User: The target is an antitoxin Xre/MbcA/ParS-like toxin-binding domain-containing protein from Pseudoalteromonas. The antibody covers a mostly helical surface with aromatic and aliphatic patches, a few polar and charged side chains, and a loop at the chain's end. Here are the sequences.
Target: MSQEQDAWEKFLSLCQKGFISCTFSDELTEVCGGDANVASVVYYHNKDNALKWMRSKVPALKDKTPAFCARSDMPLLKTVLMSFPC
Starting antibody, VH then VL: VH: EVQLVESGGGLIQPGGSLRLSCVVSGFTVSESPISWIRQAPGKGLEWVSVILLRDITLYADSVKGRFTISRDSSQNTLYLQMNSLRAEDTAVYYCARKDFFSVAWGQGTLVTVSS VL: DIQMTQSPSPLSASVGDRVTITCQASQDINEHLNWYQQKPGKAPKLLIHDASNLQAGVPSRFSGSGSGTDFTFTISSLQPEDIATYYCQQSTLQGSTFGGGTKVEIK

Here is the predicted structure of the unmutated complex.
Amino acid sequence: MSQEQDAWEKFLSLCQKGFISCTFSDELTEVCGGDANVASVVYYHNKDNALKWMRSKVPALKDKTPAFCARSDMPLLKTVLMSFPC
Amino acid sequence: EVQLVESGGGLIQPGGSLRLSCVVSGFTVSESPISWIRQAPGKGLEWVSVILLRDITLYADSVKGRFTISRDSSQNTLYLQMNSLRAEDTAVYYCARKDFFSVAWGQGTLVTVSS
Amino acid sequence: DIQMTQSPSPLSASVGDRVTITCQASQDINEHLNWYQQKPGKAPKLLIHDASNLQAGVPSRFSGSGSGTDFTFTISSLQPEDIATYYCQQSTLQGSTFGGGTKVEIK
Repeated sequence: MSQEQDAWEKFLSLCQKGFISCTFSDELTEVCGGDANVASVVYYHNKDNALKWMRSKVPALKDKTPAFCARSDMPLLKTVLMSFPC
Repeated sequence: EVQLVESGGGLIQPGGSLRLSCVVSGFTVSESPISWIRQAPGKGLEWVSVILLRDITLYADSVKGRFTISRDSSQNTLYLQMNSLRAEDTAVYYCARKDFFSVAWGQGTLVTVSS
Repeated sequence: DIQMTQSPSPLSASVGDRVTITCQASQDINEHLNWYQQKPGKAPKLLIHDASNLQAGVPSRFSGSGSGTDFTFTISSLQPEDIATYYCQQSTLQGSTFGGGTKVEIK
């Protein structure tokens, strides 16, 4: 709980800082189900490819799109986003 | 402090099976992604597999269908089940945990696949 | 799997030389590239994460740059203790791949 929560919060803080530079942040947030924190993490991983990634099938998401998971299985999407990088 | 200790390596014939173990301490095996990485003697590093949160698994193409990564939270242990072993699977196998800011590696366990 | 092509291998240089190693990814991996140092008989040591971020305790003569598909690792002034094999590693949401390695030797 506390160690994973602390790591998530530190990682999220890094992602939020980088998200300030995102010129399409409103659109990405919308595709992420209105969750700006999730959008910031997606942007960290994908940068200018973030919208494309949200619409691409991802094996770790059981070949579903991140956009679909943002609407139907946000816990799965968050799990994959937290699992990077290994 | 975070530590990972691999075991279960040894000599096995082609076509055989072997299960590697990685006992972790300083964190719970289910709390973070943990990878298997191997290195054939005198060769480079090769990523093998990772287990993510919620037991989502990914494999290198070279081992898909033959290797299975898993974990047991009650023993705080990561496993690699290796089936249909080939000579090219001969390597030192490491488990590793990397977060955004640090990495911990085990010492490795040697698997030799030879007739 | 994403292919990582690492060059040169091997590399010979003198103490004090600037050493440059490159990695090329088969597809865009953004900045998700790590650099490792490995000495014989030891586990690899992470030097640089996310292309350019130096790990704590790693000497400042080590640096990295690049994004997308082309990445560079530099030792600004080679020291005797830098004799090792260096690996790049991509680590994306699709999995991970190491480059073939560059053995750095003192001539």
How should I read the residue names and the results?

Advisor: Prefixes H: and L: mark the antibody's heavy and light chains, numbered sequentially; names without a prefix belong to the target. Every structure and every binding outcome here is a computer prediction, not a laboratory measurement. Each candidate is compared with the current lead, and reasons are inferences.

User: Take two substitutions in CDR-H3: H:Lys98→Gln and H:Phe100→Ile. What happens?

Advisor: Computed binding is essentially unchanged, so the starting antibody remains the current lead. H:Lys98 only grazes Pro85 and Cys86; Gln rests against both and its side chain hydrogen-bonds to the Cys86 backbone. H:Phe100 lies on Phe11 and Phe84, while the smaller Ile reaches Ala7 and Phe11. The new polar contact may offset the lost aromatic one.

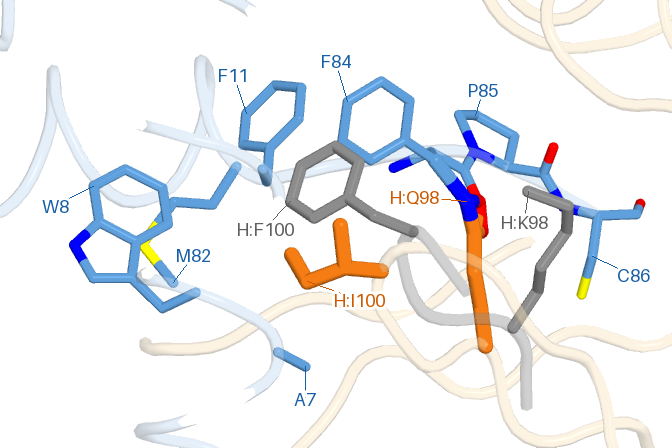
H:Phe100→Ile and H:Lys98→Gln near target residues Trp8, Phe11, Phe84, Pro85 and Cys86, with the old side chains gray, the new ones orange and the target's residues blue. Each close-up shows one of several predicted models, with close polar atoms joined by dashes; a bond that most other predictions lack is treated as absent in the text.

User: What about H:Lys98→Arg in CDR-H3 with L:His32→Asn in CDR-L1?

Advisor: The pair is predicted to strengthen binding, and it becomes the current lead. H:Arg98 lies against Pro85, which Lys hardly met. L:Asn32 keeps the side-chain hydrogen bond to the His45 backbone but gives up His's contact with Tyr44 and His45. Nearby, L:Asn30 gains a hydrogen bond to Asn49. Arg's larger side chain may cover Pro85 better, but the two changes cannot be separated.

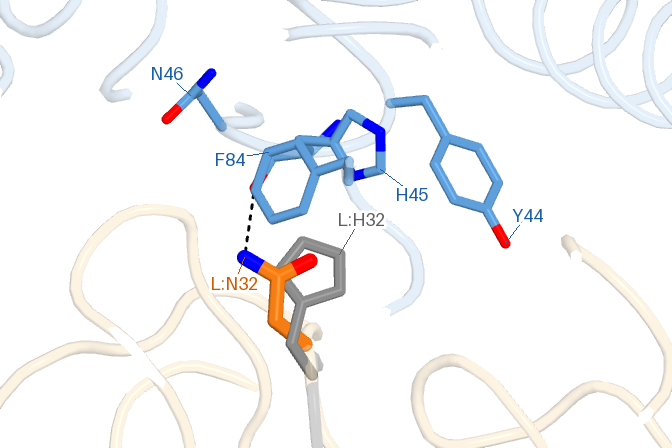
L:His32→Asn beside target residues Tyr44, His45, Asn46 and Phe84.

User: Now H:Pro33→Tyr in CDR-H1 and L:Asn32→Leu in CDR-L1?

Advisor: This pair is predicted to be severely damaging, and the lead stands. H:Pro33 sits on Ser83, and L:Asn32 hydrogen-bonds to the His45 backbone. The model cannot place the changed antibody reliably, so its new contacts are unreadable. Leu's side chain cannot form that hydrogen bond, which may contribute; the share due to Tyr is unknown.

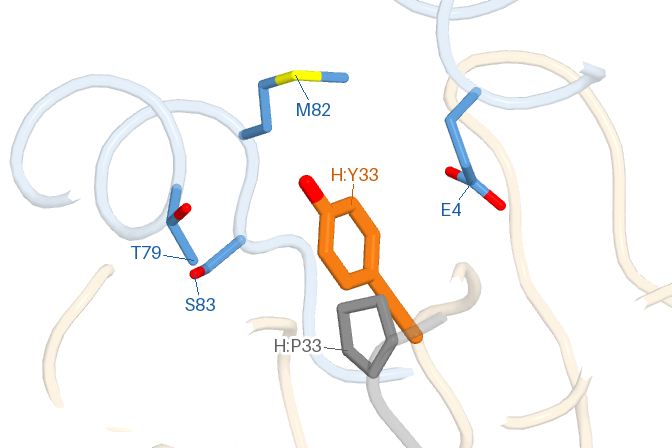
H:Pro33→Tyr near target residues Glu4, Thr79, Met82 and Ser83.

User: And three light-chain substitutions: L:Asn30→Arg in CDR-L1, L:Asp50→Ile in CDR-L2 and L:Ser91→Tyr in CDR-L3?

Advisor: Computed binding goes down sharply; the lead is kept. All three original side chains form hydrogen bonds: L:Asn30 to the His45 backbone and to Asn49, L:Asp50 to Tyr44, and L:Ser91 to the Cys86 backbone. No dependable arrangement emerges for the replacements. Ile cannot hydrogen-bond to Tyr44 through its side chain, a plausible part of the loss.

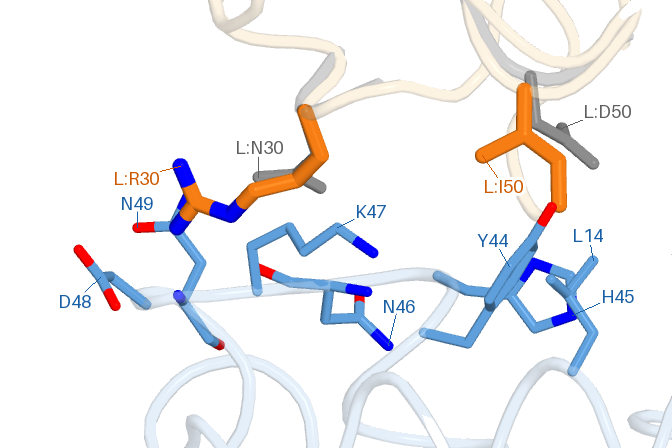
L:Asn30→Arg and L:Asp50→Ile, laid onto the earlier design's pose, near target residues Tyr44, His45, Asn46, Lys47 and Asn49.

User: Try H:Glu31→Pro in CDR-H1, H:Arg97→Lys in CDR-H3 and L:Asp50→Ser in CDR-L2.

Advisor: Together they are predicted to weaken binding greatly, so none is adopted. H:Glu31 comes only slightly near Glu4, and H:Arg97 has no lasting contact with the target. L:Asp50, by contrast, both hydrogen-bonds to Tyr44 and lies against it. Ser is shorter and uncharged, so it may be a poor substitute there, though the model gives no trustworthy pose to check.

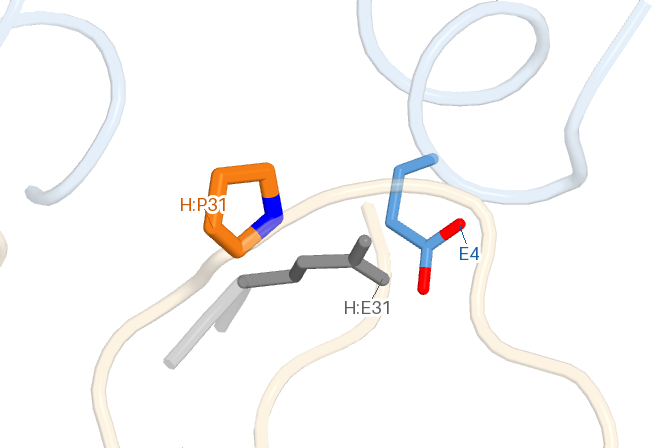
H:Glu31→Pro, laid onto the earlier design's pose, near target residue Glu4.

User: How does H:Arg98→Ala in CDR-H3 fare alongside L:Asn53→Leu in CDR-L2?

Advisor: Badly: the pair is predicted to be highly damaging, and the lead does not change. H:Arg98 covers Pro85, while L:Asn53 has only a marginal contact with Tyr44. The new pose is too uncertain to read. Ala is much smaller than Arg and probably leaves Pro85 exposed, but L:Asn53→Leu may share the blame.

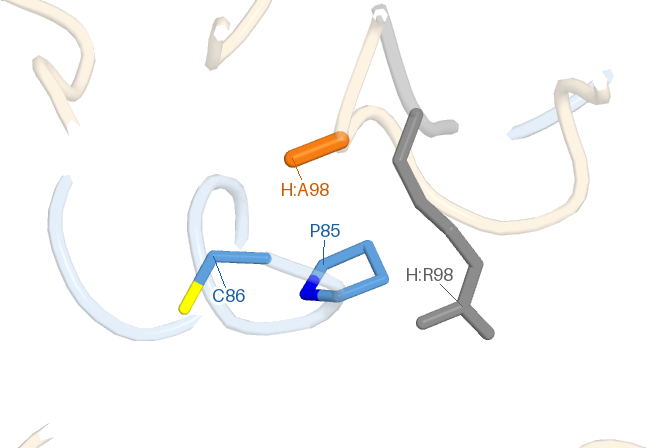
H:Arg98→Ala, laid onto the earlier design's pose, near target residues Pro85 and Cys86.

User: What if H:Arg54→Leu in CDR-H2 is paired with L:Asn32→His, restoring the starting residue in CDR-L1?

Advisor: Computed binding goes down, and the lead holds. H:Leu54 keeps Arg's contact with Thr79 but loses Leu76. L:His32 actually gains contacts, touching Tyr44 and His45 and hydrogen-bonding to both backbones. The whole antibody also shifts, and H:Leu52 leaves Cys86. The contacts do not settle which change costs more.

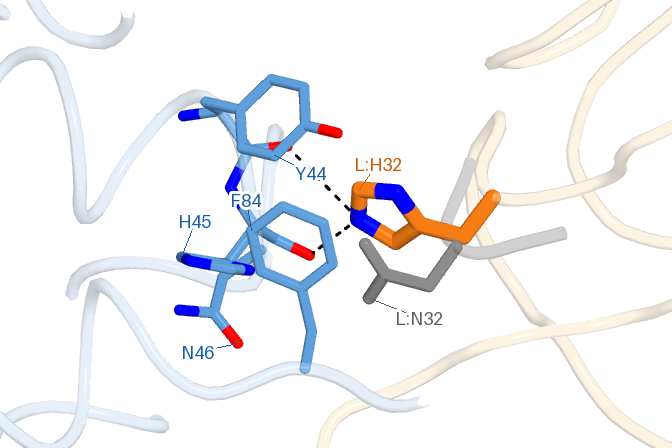
L:Asn32→His near target residues Tyr44, His45, Asn46 and Phe84.

User: Consider H:Phe27→Leu in CDR-H1 and H:Ile56→Leu in CDR-H2.

Advisor: The combination is predicted to weaken binding by a large margin, so the lead stays put. Residue H:27 has no lasting target contact before or after. At H:56, Ile rests on Ala60, whereas Leu meets Lys62 and Leu76 instead. H:Leu52 also loses Cys86. These modest differences do not explain so large a drop.

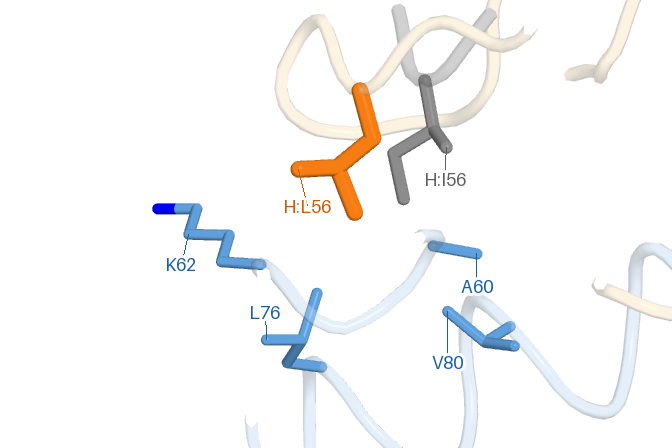
H:Ile56→Leu near target residues Ala60, Lys62, Leu76 and Val80.

User: Does H:Leu53→Arg in CDR-H2, with L:Thr92→Ser in CDR-L3, make a difference?

Advisor: Hardly any: the pair is predicted to be tolerated, without displacing the lead. H:Arg53 forms a salt bridge with Glu4 and still touches Thr79, but the backbone hydrogen bond from H:Leu53 to Ser83 is gone. That loss may cancel the benefit of pairing opposite charges. L:92 remains at the fringe of the interface.

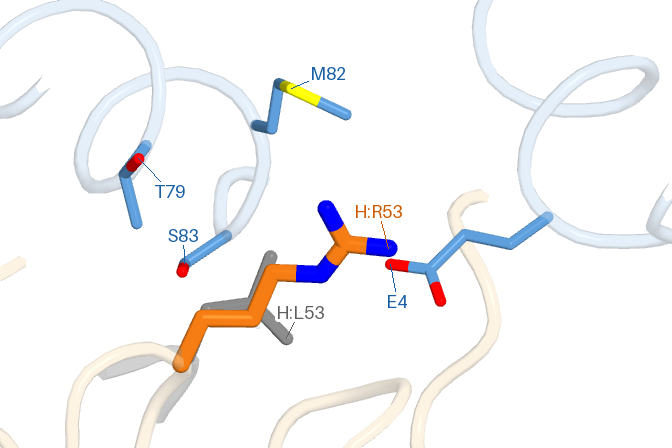
H:Leu53→Arg near target residues Glu4, Thr79, Met82 and Ser83.

User: And H:Glu31→Ser in CDR-H1, alone?

Advisor: Computed binding stays about level, so the substitution is not carried forward. H:Glu31 lies loosely near Glu4, a residue of the same charge. Ser removes that likely repulsion and hydrogen-bonds to Glu4. However, H:Leu52 loses its contact with Cys86, which may offset the local gain.

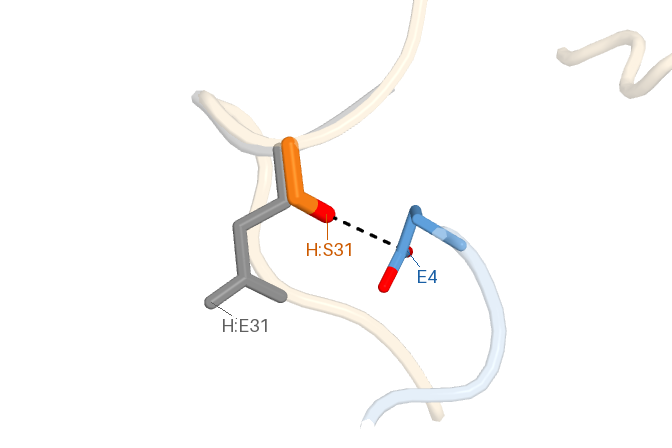
H:Glu31→Ser near target residue Glu4.

User: What about H:Glu31→Ser together with H:Asp99→Phe in CDR-H3?

Advisor: This candidate is predicted to be advantageous and becomes the current lead, with both substitutions. H:Ser31 again hydrogen-bonds to Glu4. H:Asp99 only skims Pro85, while Phe lies against Glu4 and Ala7. Since Ser31 alone changes little, the gain points to Phe99, either by itself or in partnership with Ser31. Its hydrophobic surface plausibly suits Ala7.

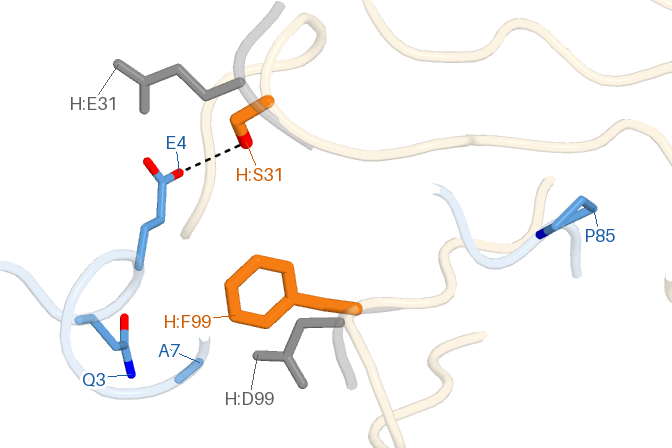
H:Asp99→Phe and H:Glu31→Ser near target residues Gln3, Glu4, Ala7 and Pro85.

User: Next, H:Pro33→Met in CDR-H1 and H:Leu58→Trp in CDR-H2?

Advisor: Binding is predicted to fall steeply, leaving the lead in place. H:Met33 keeps Ser83 and adds Phe84; H:Trp58 swaps Pro59 for Ala60 and Phe84. Around them, H:Arg54 loses Thr79 and H:Ile56 moves off Ala60. The bulkier side chains may disturb their neighbours, so added contacts need not mean a better predicted fit.

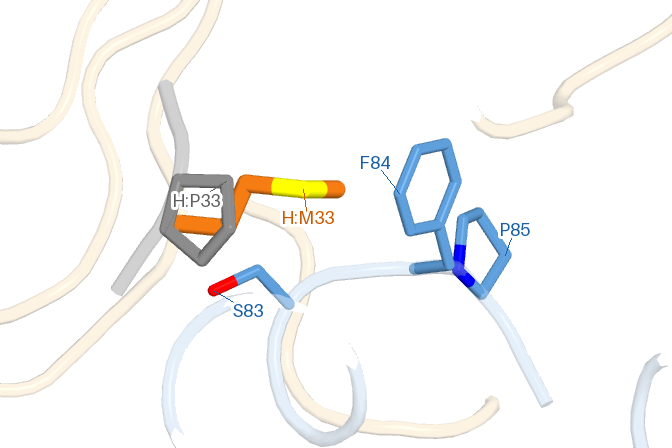
H:Pro33→Met near target residues Ser83, Phe84 and Pro85.

User: How about L:Asn30→Thr in CDR-L1 with L:Gln94→Ile in CDR-L3?

Advisor: The pair is predicted to be strongly damaging, and the lead is retained. L:Thr30 touches Asn46 and Asn49 and hydrogen-bonds to the His45 backbone, but lacks Asn's hydrogen bond to Asn49. At L:94, both residues have just a faint contact with Pro59. The lost bond may matter, yet the contacts do not account for the size of the fall.

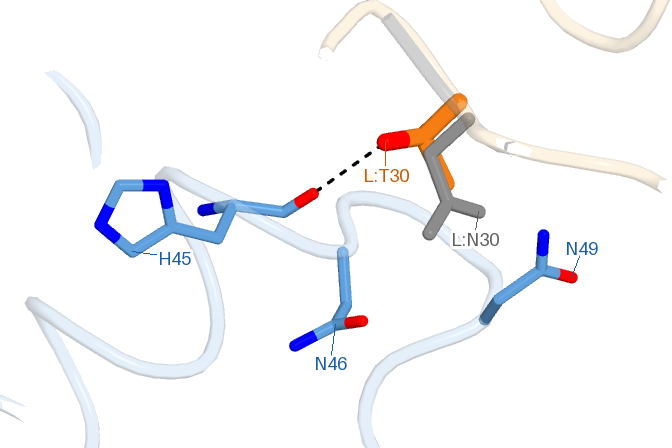
L:Asn30→Thr near target residues His45, Asn46 and Asn49.

User: And L:Gln94→Asp on its own?

Advisor: No real change in computed binding, so the lead keeps Gln. Asp makes the same faint contact with Pro59 that Gln does. This position appears to sit at the edge of the interface, where a swap between polar residues has little effect.

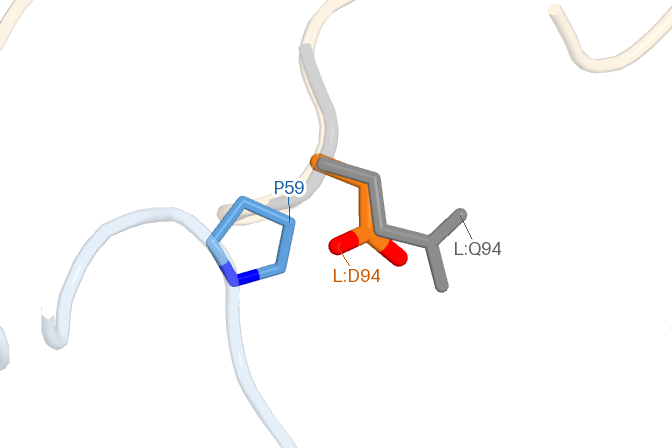
L:Gln94→Asp near target residue Pro59.

User: Now three together: H:Arg54→Gly in CDR-H2, H:Phe100→His in CDR-H3 and L:Thr92→Ser in CDR-L3.

Advisor: The trio is predicted to strengthen binding, and all three enter the current lead. H:Gly54 gives up most of Arg's contact with Leu76 and Thr79. H:His100 leaves Ala7 but stays on Trp8 and Phe11, meets Pro85, and hydrogen-bonds through its side chain to the Met82 and Phe84 backbones. L:Ser92 adds little. His is both aromatic and polar, which plausibly suits this mixed surface, but its share of the gain is not isolated.

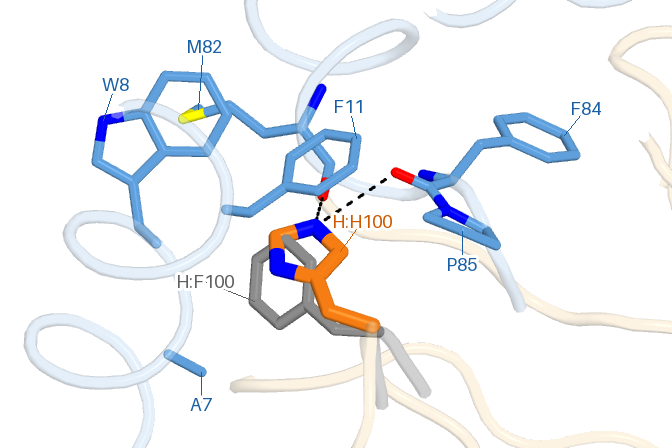
H:Phe100→His near target residues Trp8, Phe11, Met82, Phe84 and Pro85.

User: What follows from H:Val50→Met in CDR-H2, L:Glu31→Thr in CDR-L1 and L:Ser92→Glu in CDR-L3?

Advisor: Computed binding drops, so the lead is unchanged. H:Met50 gains Phe84, but L:Thr31 largely loses Lys47, where Glu offered an opposite charge. L:Glu92 stays peripheral. Meanwhile H:His100 loses its hydrogen bond to the Met82 backbone, and H:Phe99 trades Ala7 for Ser83. The lost charge pairing may contribute, but the three effects are entangled.

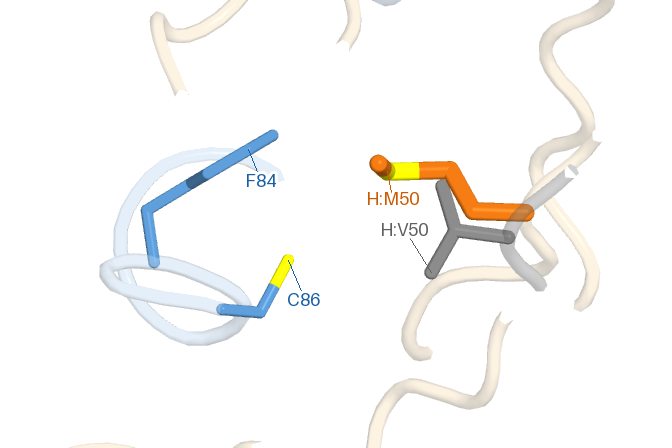
H:Val50→Met near target residues Phe84 and Cys86.

User: Then H:Gly26→Arg in CDR-H1, H:Leu58→Arg in CDR-H2 and L:Asp50→Glu in CDR-L2?

Advisor: That set is predicted to be very damaging; nothing is carried forward. H:Gly26 only brushes Gln3, but H:Leu58 covers Pro59 and Ala60, and L:Asp50 hydrogen-bonds to Tyr44. The replacements have no reliable modelled pose. Charged Arg is a doubtful match for the nonpolar patch under H:Leu58, and even Glu, which keeps Asp's charge but is longer, does not rescue the set.

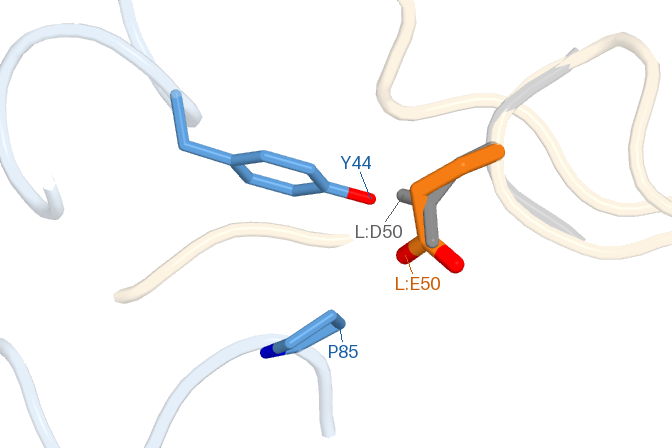
L:Asp50→Glu, laid onto the earlier design's pose, near target residues Tyr44 and Pro85.

User: And L:Leu93→Phe in CDR-L3, by itself?

Advisor: It is predicted to be advantageous and becomes the current lead. Leu touches His45, Trp53 and Phe84. Phe keeps all three and adds Val58, Val80 and Leu81, plus a backbone-to-backbone hydrogen bond with Ala60. With no other substitution present, the predicted gain belongs to this one, and Phe's larger aromatic surface plausibly suits the hydrophobic pocket.

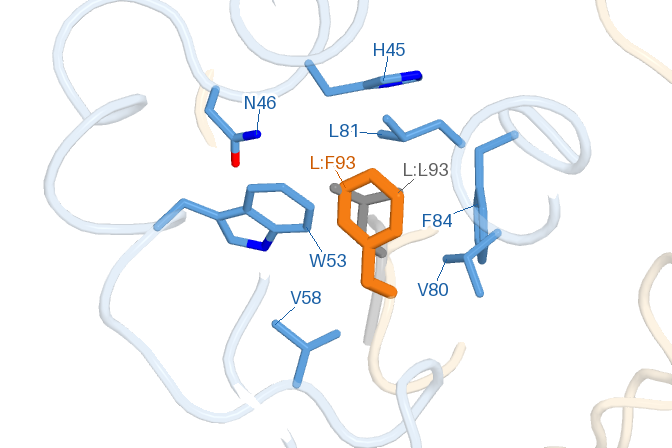
L:Leu93→Phe near target residues His45, Trp53, Val58, Val80, Leu81 and Phe84.

User: Which candidate is best overall, and what does this target want from a binder?

Advisor: The last one is the overall best, with binding predicted to be far stronger than the starting antibody's and a confidently modelled interface. It carries H:Ser31, H:Gly54, H:Arg98, H:Phe99, H:His100, L:Asn32, L:Ser92 and L:Phe93.
Best antibody, VH then VL: VH: EVQLVESGGGLIQPGGSLRLSCVVSGFTVSSSPISWIRQAPGKGLEWVSVILLGDITLYADSVKGRFTISRDSSQNTLYLQMNSLRAEDTAVYYCARRFHFSVAWGQGTLVTVSS VL: DIQMTQSPSPLSASVGDRVTITCQASQDINENLNWYQQKPGKAPKLLIHDASNLQAGVPSRFSGSGSGTDFTFTISSLQPEDIATYYCQQSSFQGSTFGGGTKVEIK

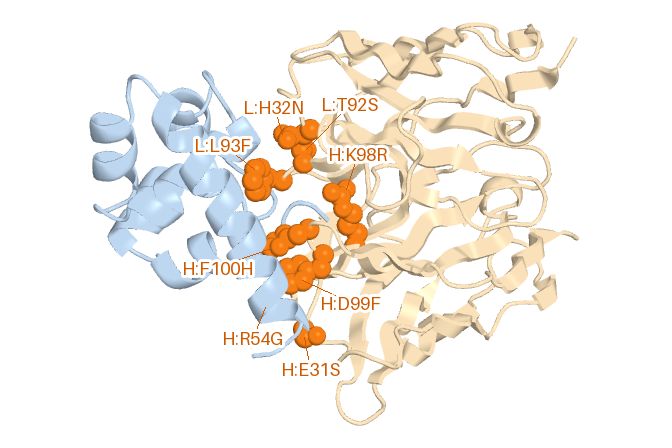
The whole final complex, with the target pale blue, the binder pale orange and the side chains that differ from the start shown as orange spheres.

Advisor: The predictions favor a large aromatic at L:93, over His45, Trp53 and Val80; this is the clearest lesson, because the substitution was tested alone. They also favor Phe at H:99 against Ala7, with a small polar Ser at H:31 beside Glu4. At H:100, His combines aromatic contact with hydrogen bonding, and at H:98, Arg covers Pro85; both arrived with other changes, so their individual value is less certain.

On the light chain, the predictions favor keeping Asp at L:50 for Tyr44, and Asn at L:30 and L:32 for the stretch from His45 to Asn49. Every set replacing L:Asp50 fares far worse, though never with that change alone. Keeping L:Glu31 near Lys47 also looks sensible.

What to avoid, again from combined changes, is bulk at H:Pro33, Trp or Arg at H:Leu58, and Ala at H:98. The edge positions L:92 and L:94 seem to accept small or polar swaps, but offer little to gain. Above all, a longer list of contacts does not guarantee stronger predicted binding. Whether any of these antibodies really binds remains unknown.